# Shaping a minibinder for an ant chromobox protein

The target is chromobox protein like protein 5 from Attini ants, or possibly a single domain of it.

Target sequence: MKDDSRIQGFKRELEADKILGSADDNGKLMYLMQWKGTDAVDMVSASEANAKCPQIVIRFYEERITWKRAKVKP

The binding site is mostly helical. It combines a hydrophobic stretch (P54, V57, I58, Y61 and I65) with polar and charged residues such as Q55, R59, E62, K68 and R69. The binder is an 84-residue miniprotein that meets this surface mainly through its first and third helices.

Starting binder: NISFFEKFLQLLMKYLEDDVSEEELKDLINRAEKVHEAMVNMYNEYKEDVKGSESEEAKKILKNYERAIEILKRIIEKLKEQLN

The predicted pose of the binder on its target:
């Protein structure tokens, strides 16, 4: 029961720690989320993460900005 | 239901994945500034709502807002550097 997705993502009721990566699931953006208080990681939808822990989402994007080949084409 | 925060993030992801025009970058910066203003307003509203609370959850949410606002400010600075 609990290992079939009922105790996953934000249903864990744990504090989000860090987004480890992103993936596209049939046009739906997903994040791989690491949680405080456990070694568990799982996939959450971007829309839910954006609503519930925007600071974690924004930090993930800030880190990725430093890796972008950052040339605005004229 | 897509909020203007989610629209901002969609455009930021496009920026990260591909080259954008100067006009697109200026639009992204403007949207980022609007998200920053909205997040500050939501933070202040929530802070007043939980004023006097000793809830650990409320304290964590306030801290999360503060971190998000700070990080968003840094993102805006980095985006503006790309215009120069």

All structures and binding effects here come from computer prediction, not laboratory measurement. Each mutant is built on, and compared with, the best design so far, called the working design. Substitutions always refer to the binder.

## Helix 3 and the edges of the site

Would one expect E6K+D19T+A68P to bind less well than the starting design?

Result: Yes, weaker binding is predicted. Originally, the binder's E6 grazes the target's S47 and N50, loop residue D19 forms a salt bridge with target K73, and A68 rests against target Q55. The mutant has no reliable binding pose. Proline in the middle of helix 3 is a natural suspect, since it interrupts backbone hydrogen bonding, but the three effects cannot be separated.

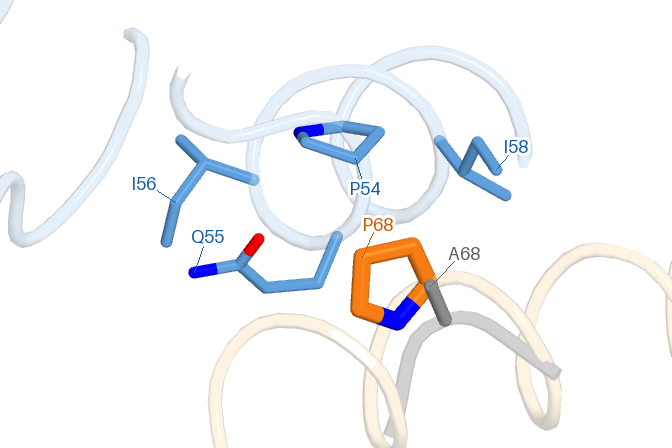
A68P, with the mutant laid onto the earlier pose near target P54, Q55, I56 and I58; close-ups show the old side chain in gray, the new one in orange and target residues in blue. The close-ups each come from a single predicted structure, whose polar contacts are dashed; the text counts only contacts that most of the models share.

Is there any binding benefit from R67E?

Result: Yes, a predicted benefit. The arginine on helix 3 only brushes the target's Q55, whereas glutamate forms a salt bridge with target R59. A positive side chain was probably a poor neighbor for that arginine. Elsewhere, binder L12 gains contact with target I65, while binder M39 and R74 lose some packing. This mutant becomes the working design.

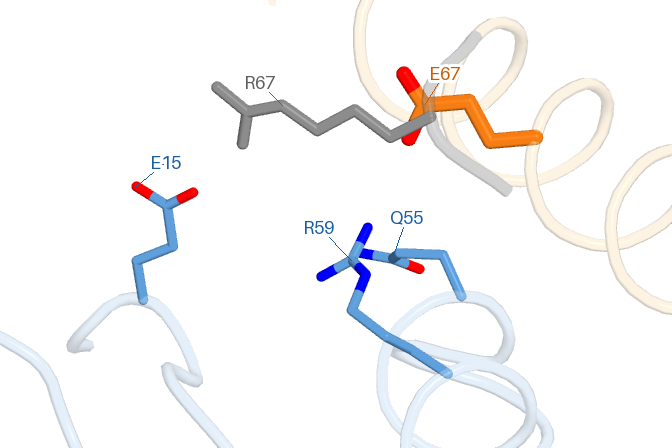
R67E with target E15, Q55 and R59.

Does L72V make the binder less sticky toward the target?

Result: No, it is predicted to be about equally sticky. Leucine at this helix 3 position hardly reaches the target's I58, and valine sits against it. Either hydrophobic side chain seems acceptable, and the working design keeps leucine.

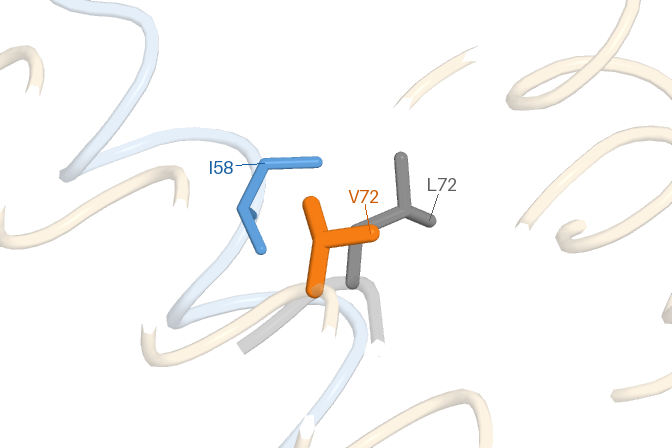
L72V beside target I58.

## Helices 1 and 3 along the target's helical face

Might L9D+I71L be expected to bind more poorly?

Result: Yes, poorer binding is expected. In the working design, L9 on helix 1 leans on the target's Y61, and I71 on helix 3 lies against target I58 and E62. The mutant cannot be placed with confidence. A charge in a hydrophobic contact looks more disruptive than a swap between isomers, though this pair alone cannot establish that.

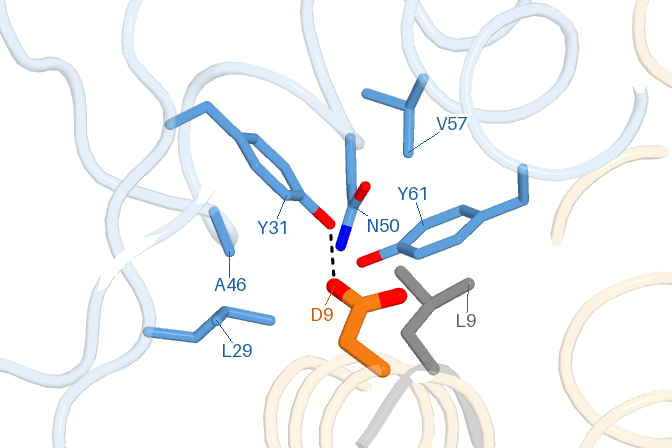
L9D with target L29, Y31, A46, N50, V57 and Y61.

True or false: would E6R impair recognition of the target?

Result: True, recognition is predicted to suffer. The glutamate on helix 1 just grazes the target's A46, and arginine makes no lasting contact. So small a change in contacts does not explain the outcome. The working design keeps E6.

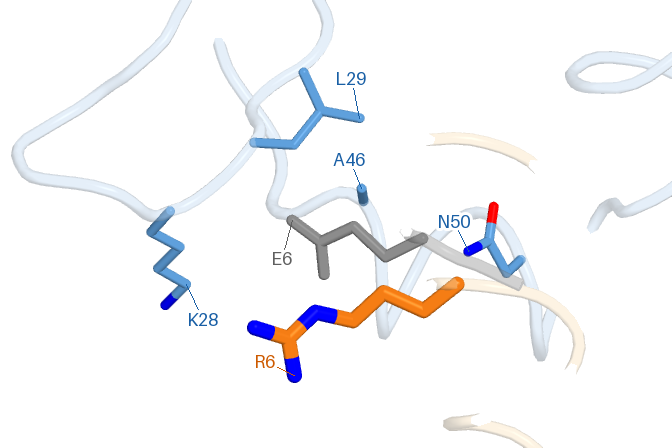
E6R with target K28, L29, A46 and N50.

Is F5R+I71L predicted to bind less well than the working design?

Result: Yes, weaker binding is predicted. The binder's F5, on helix 1, covers the target's N50, V57 and I58, while I71 contacts target I58 and E62. No dependable pose remains after the substitutions. Replacing an aromatic ring with a charge on this largely hydrophobic patch is a plausible cause, but I71L could contribute.

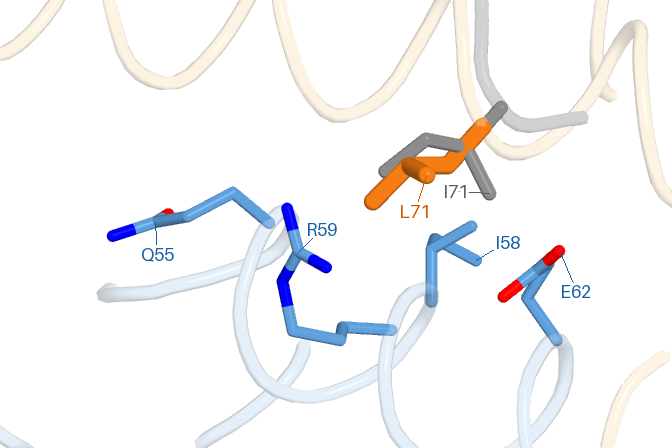
I71L with target Q55, I58, R59 and E62.

Does L9D on its own bring any binding benefit?

Result: None; it is a predicted liability. Leucine rests on the target's Y61, and with aspartate the binder has no convincing pose. Aspartate probably offers the ring too little nonpolar surface and is costly to pull out of water. L9D is therefore enough to account for the L9D+I71L result, which leaves the effect of I71L unknown.

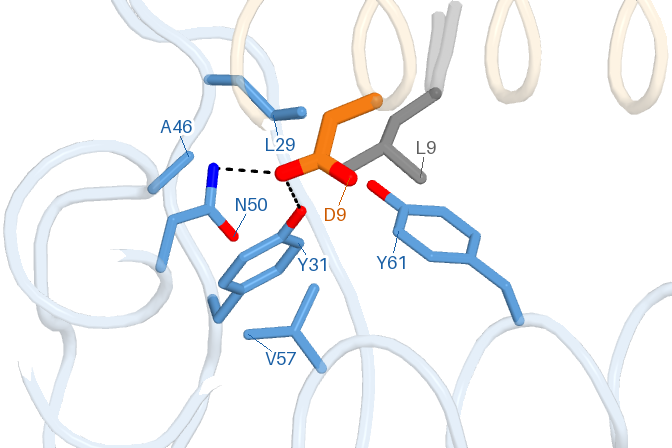
L9D near target L29, Y31, A46, N50, V57 and Y61.

## Around the target's R59 and K68

With E67A, does the binder become less sticky?

Result: No, the modelled stickiness is about the same. The salt bridge to the target's R59 disappears, and alanine only skims that residue. This suggests that R67E helped more by removing arginine than by adding a bridge. Exposed ion pairs often contribute little, because water already accommodates both charges well. E67 stays.

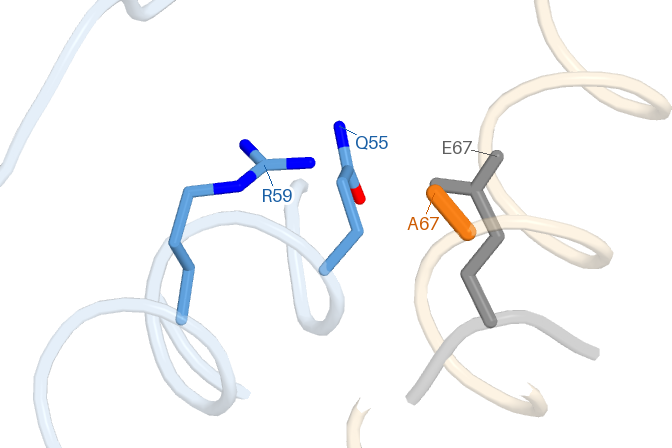
E67A with target Q55 and R59.

Might Y15N be expected to bind the target more poorly?

Result: Yes, it is expected to bind worse. The binder's Y15, near the end of helix 1, lies against the target's K68 and hydrogen-bonds to it through the backbone. Asparagine holds neither contact, and binder L16 and I75 lose their packing against target R64 and I65, respectively. The broad ring probably suits lysine's hydrocarbon stem in a way a short amide cannot.

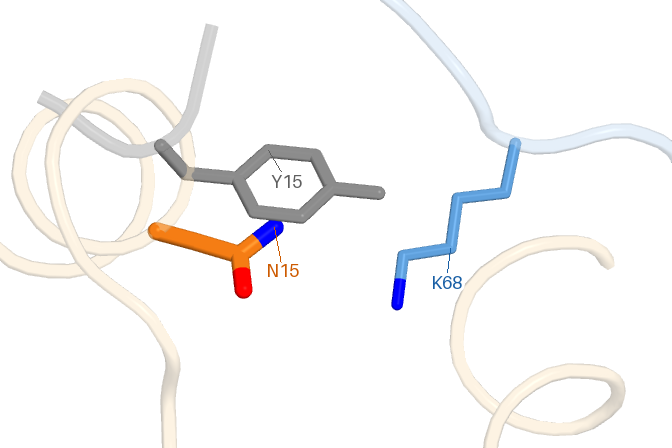
Y15N beside target K68.

Is it true that D19E would impair recognition?

Result: Not true; predicted recognition holds steady. In the working design, this loop residue has no stable contact with the target, and the longer glutamate finds none either. The charge is unchanged, and D19 is retained.

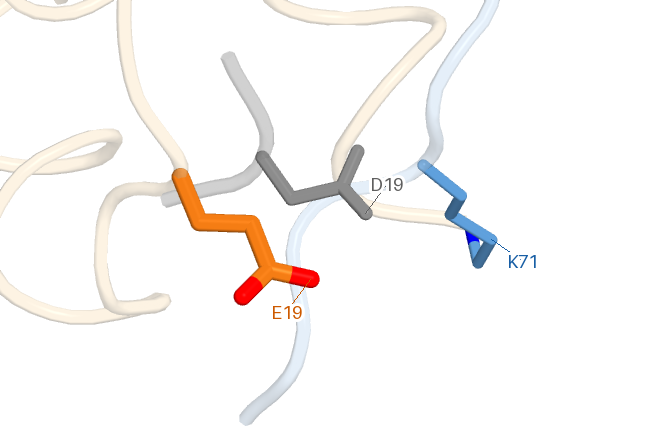
D19E near target K71.

## Helix 3 across from E62 and I65

Would one expect I71T to bind less well than the working design?

Result: No, far better binding is predicted. Threonine sits against the target's I58 and E62, just as isoleucine does, so the contacts do not explain the large gain. One possibility is that a smaller, partly polar side chain better suits the boundary between a hydrophobic residue and a charged one. I71T joins the working design.

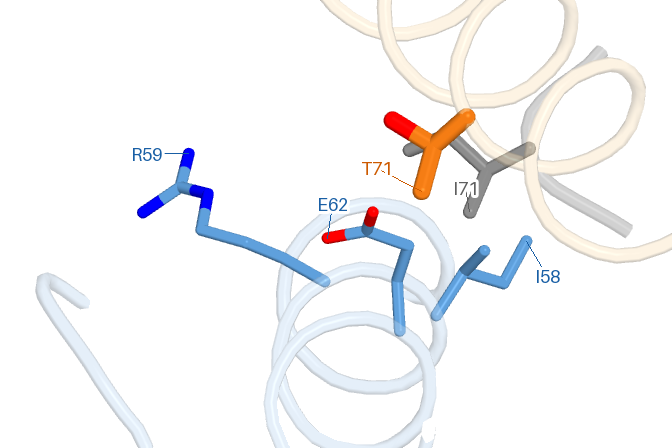
I71T with target I58, R59 and E62.

Is anything gained in binding from N1S+K78I?

Result: Yes, a benefit is predicted. Position 1 makes no steady target contact with either side chain. On helix 3, K78 has a salt bridge to the target's E62, a hydrogen bond to T66 and packing against I65. Isoleucine gives up the polar links and nestles against target I65 and R69.

The binder's Y15 and L79 also gain contact with I65 as L12 loses it, and binder M39 returns to target I58. Better hydrophobic coverage may explain the gain, although neither substitution is tried alone. Both carry forward.

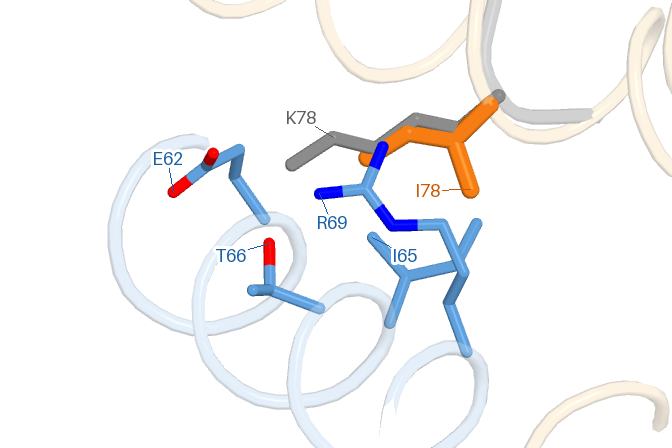
K78I with target E62, I65, T66 and R69.

## The P54 and Y61 patches and their surroundings

Does F5R+D19I+E67M make the binder less sticky?

Result: Yes, it is predicted to be far less sticky. Beforehand, the binder's F5 covers target N50, P54 and I58, D19 brushes target K68, and E67 contacts target Q55 and pairs with R59. The mutant has no trustworthy pose. Since position 67 tolerates alanine and position 19 is peripheral, suspicion falls again on F5R, without proof.

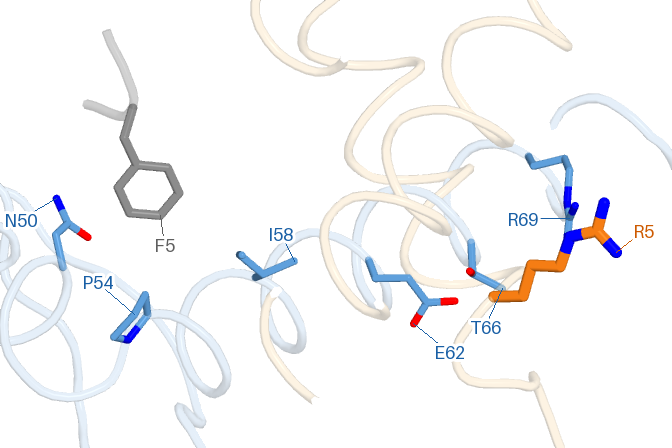
F5R, with the mutant laid onto the earlier pose, and target N50, P54, I58, E62, T66 and R69.

Should K60R be expected to bind more poorly?

Result: No, predicted binding is similar. Lysine on helix 3 forms a salt bridge with E15 in a target loop, while arginine keeps the charge but scarcely reaches E15. That particular pairing seems to matter little. K60 remains.

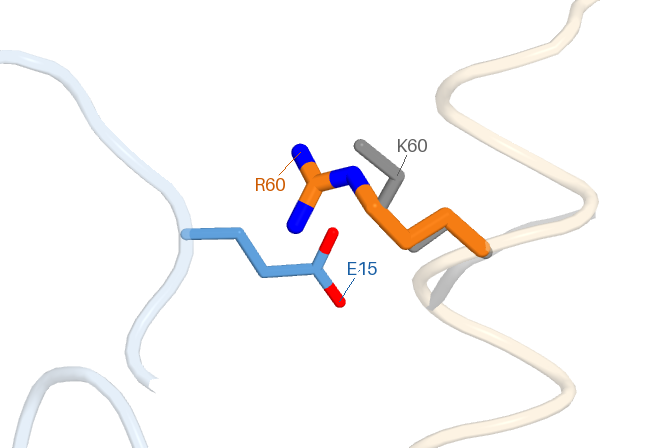
K60R beside target E15.

True or false: would M13R+M39F+Q82E impair recognition?

Result: False; recognition is predicted to improve. On helix 1, M13 rests on the target's Y61. Arginine preserves that contact, adds a hydrogen bond to Y61 and reaches L29 on a target strand. On helix 2, M39 touches target I58, and phenylalanine extends the coverage to P54. Q82 on helix 3 grazes target R69, while glutamate has no steady partner.

Elsewhere, binder L12 and L72 settle against target I65 and I58, and binder D18 pairs with target K68. Binder Y15 loses its backbone hydrogen bond and L79 leaves I65. The wider reach at positions 13 and 39 is a reasonable explanation, but the credit belongs to the trio, and all three enter the working design.

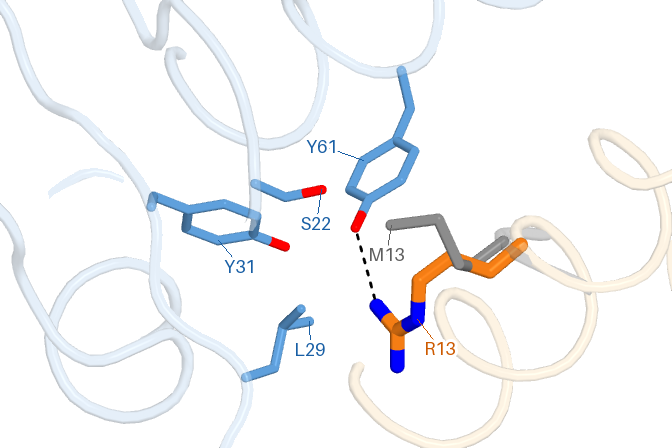
M13R with target S22, L29, Y31 and Y61.

## Outer positions on helices 1 and 3

Is K7I predicted to bind less well than the working design?

Result: No, comparable binding is predicted. Neither side chain at this helix 1 position engages the target, so the added hydrophobic surface has no apparent use. At target K68, the backbone hydrogen bond from binder Y15 returns and the salt bridge from binder D18 goes. The working design keeps K7.

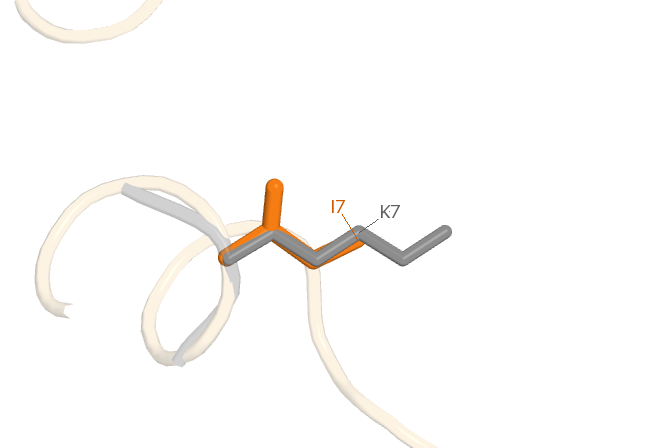
K7I, with no target residue close enough to be drawn.

Does K60R offer any binding benefit in this updated working design?

Result: No predicted benefit, and no harm. Lysine both touches the target's E15 and forms a salt bridge with it, while arginine keeps only the touch. Again the bridge appears dispensable, and lysine stays.

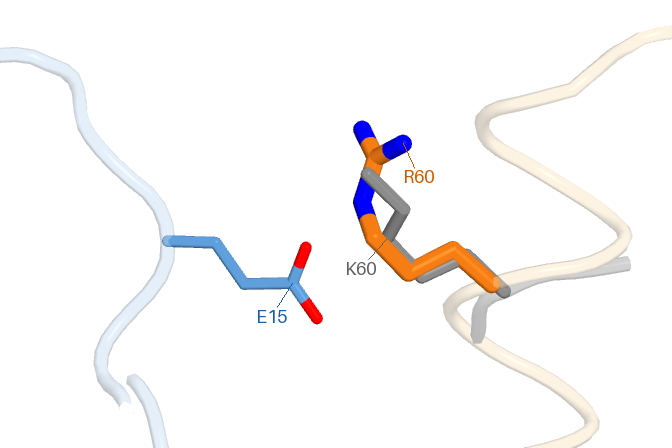
K60R and target E15 in the updated design.

## What this target wants

The best design carries N1S+M13R+M39F+R67E+I71T+K78I+Q82E. It is predicted to bind far better than the starting design, with a confidently modelled interface.

Final binder: SISFFEKFLQLLRKYLEDDVSEEELKDLINRAEKVHEAFVNMYNEYKEDVKGSESEEAKKILKNYEEAIETLKRIIEILKEELN

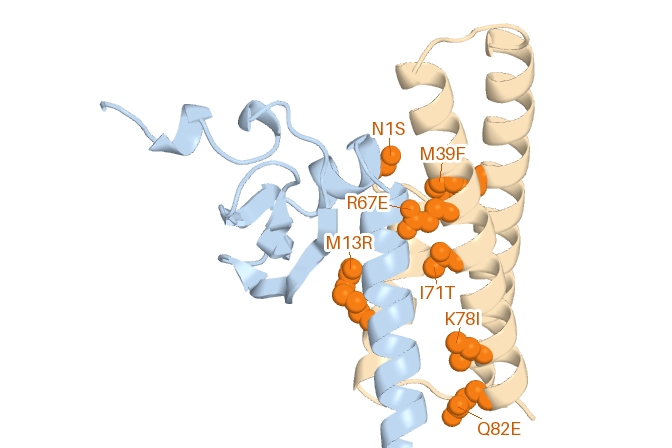
The final complex, with the target in pale blue, the binder in pale orange and side chains that differ from the start as orange spheres.

The predictions favor hydrophobic coverage of the target's helical face. The binder's F5 and F39 cover target P54 and I58, its L9, L12 and L16 gather around Y61, and its Y15, I75 and I78 meet I65, with Y15 also lying along K68. Binder R13 reaches target Y61 and L29 with a long stem and a polar tip, though it, F39 and I78 are supported only in combinations.

On helix 3, the clearest predicted preference is for small, polar threonine over isoleucine at position 71, between target I58 and E62. Position 67 does well with glutamate or alanine, and position 72 accepts leucine or valine. The salt bridges to target E15 and R59 appear optional.

The predictions argue against aspartate at binder position 9, asparagine at 15, and arginine at 6 or 67. Arginine at 5 and proline at 68 also warrant caution, although each appears only alongside other substitutions.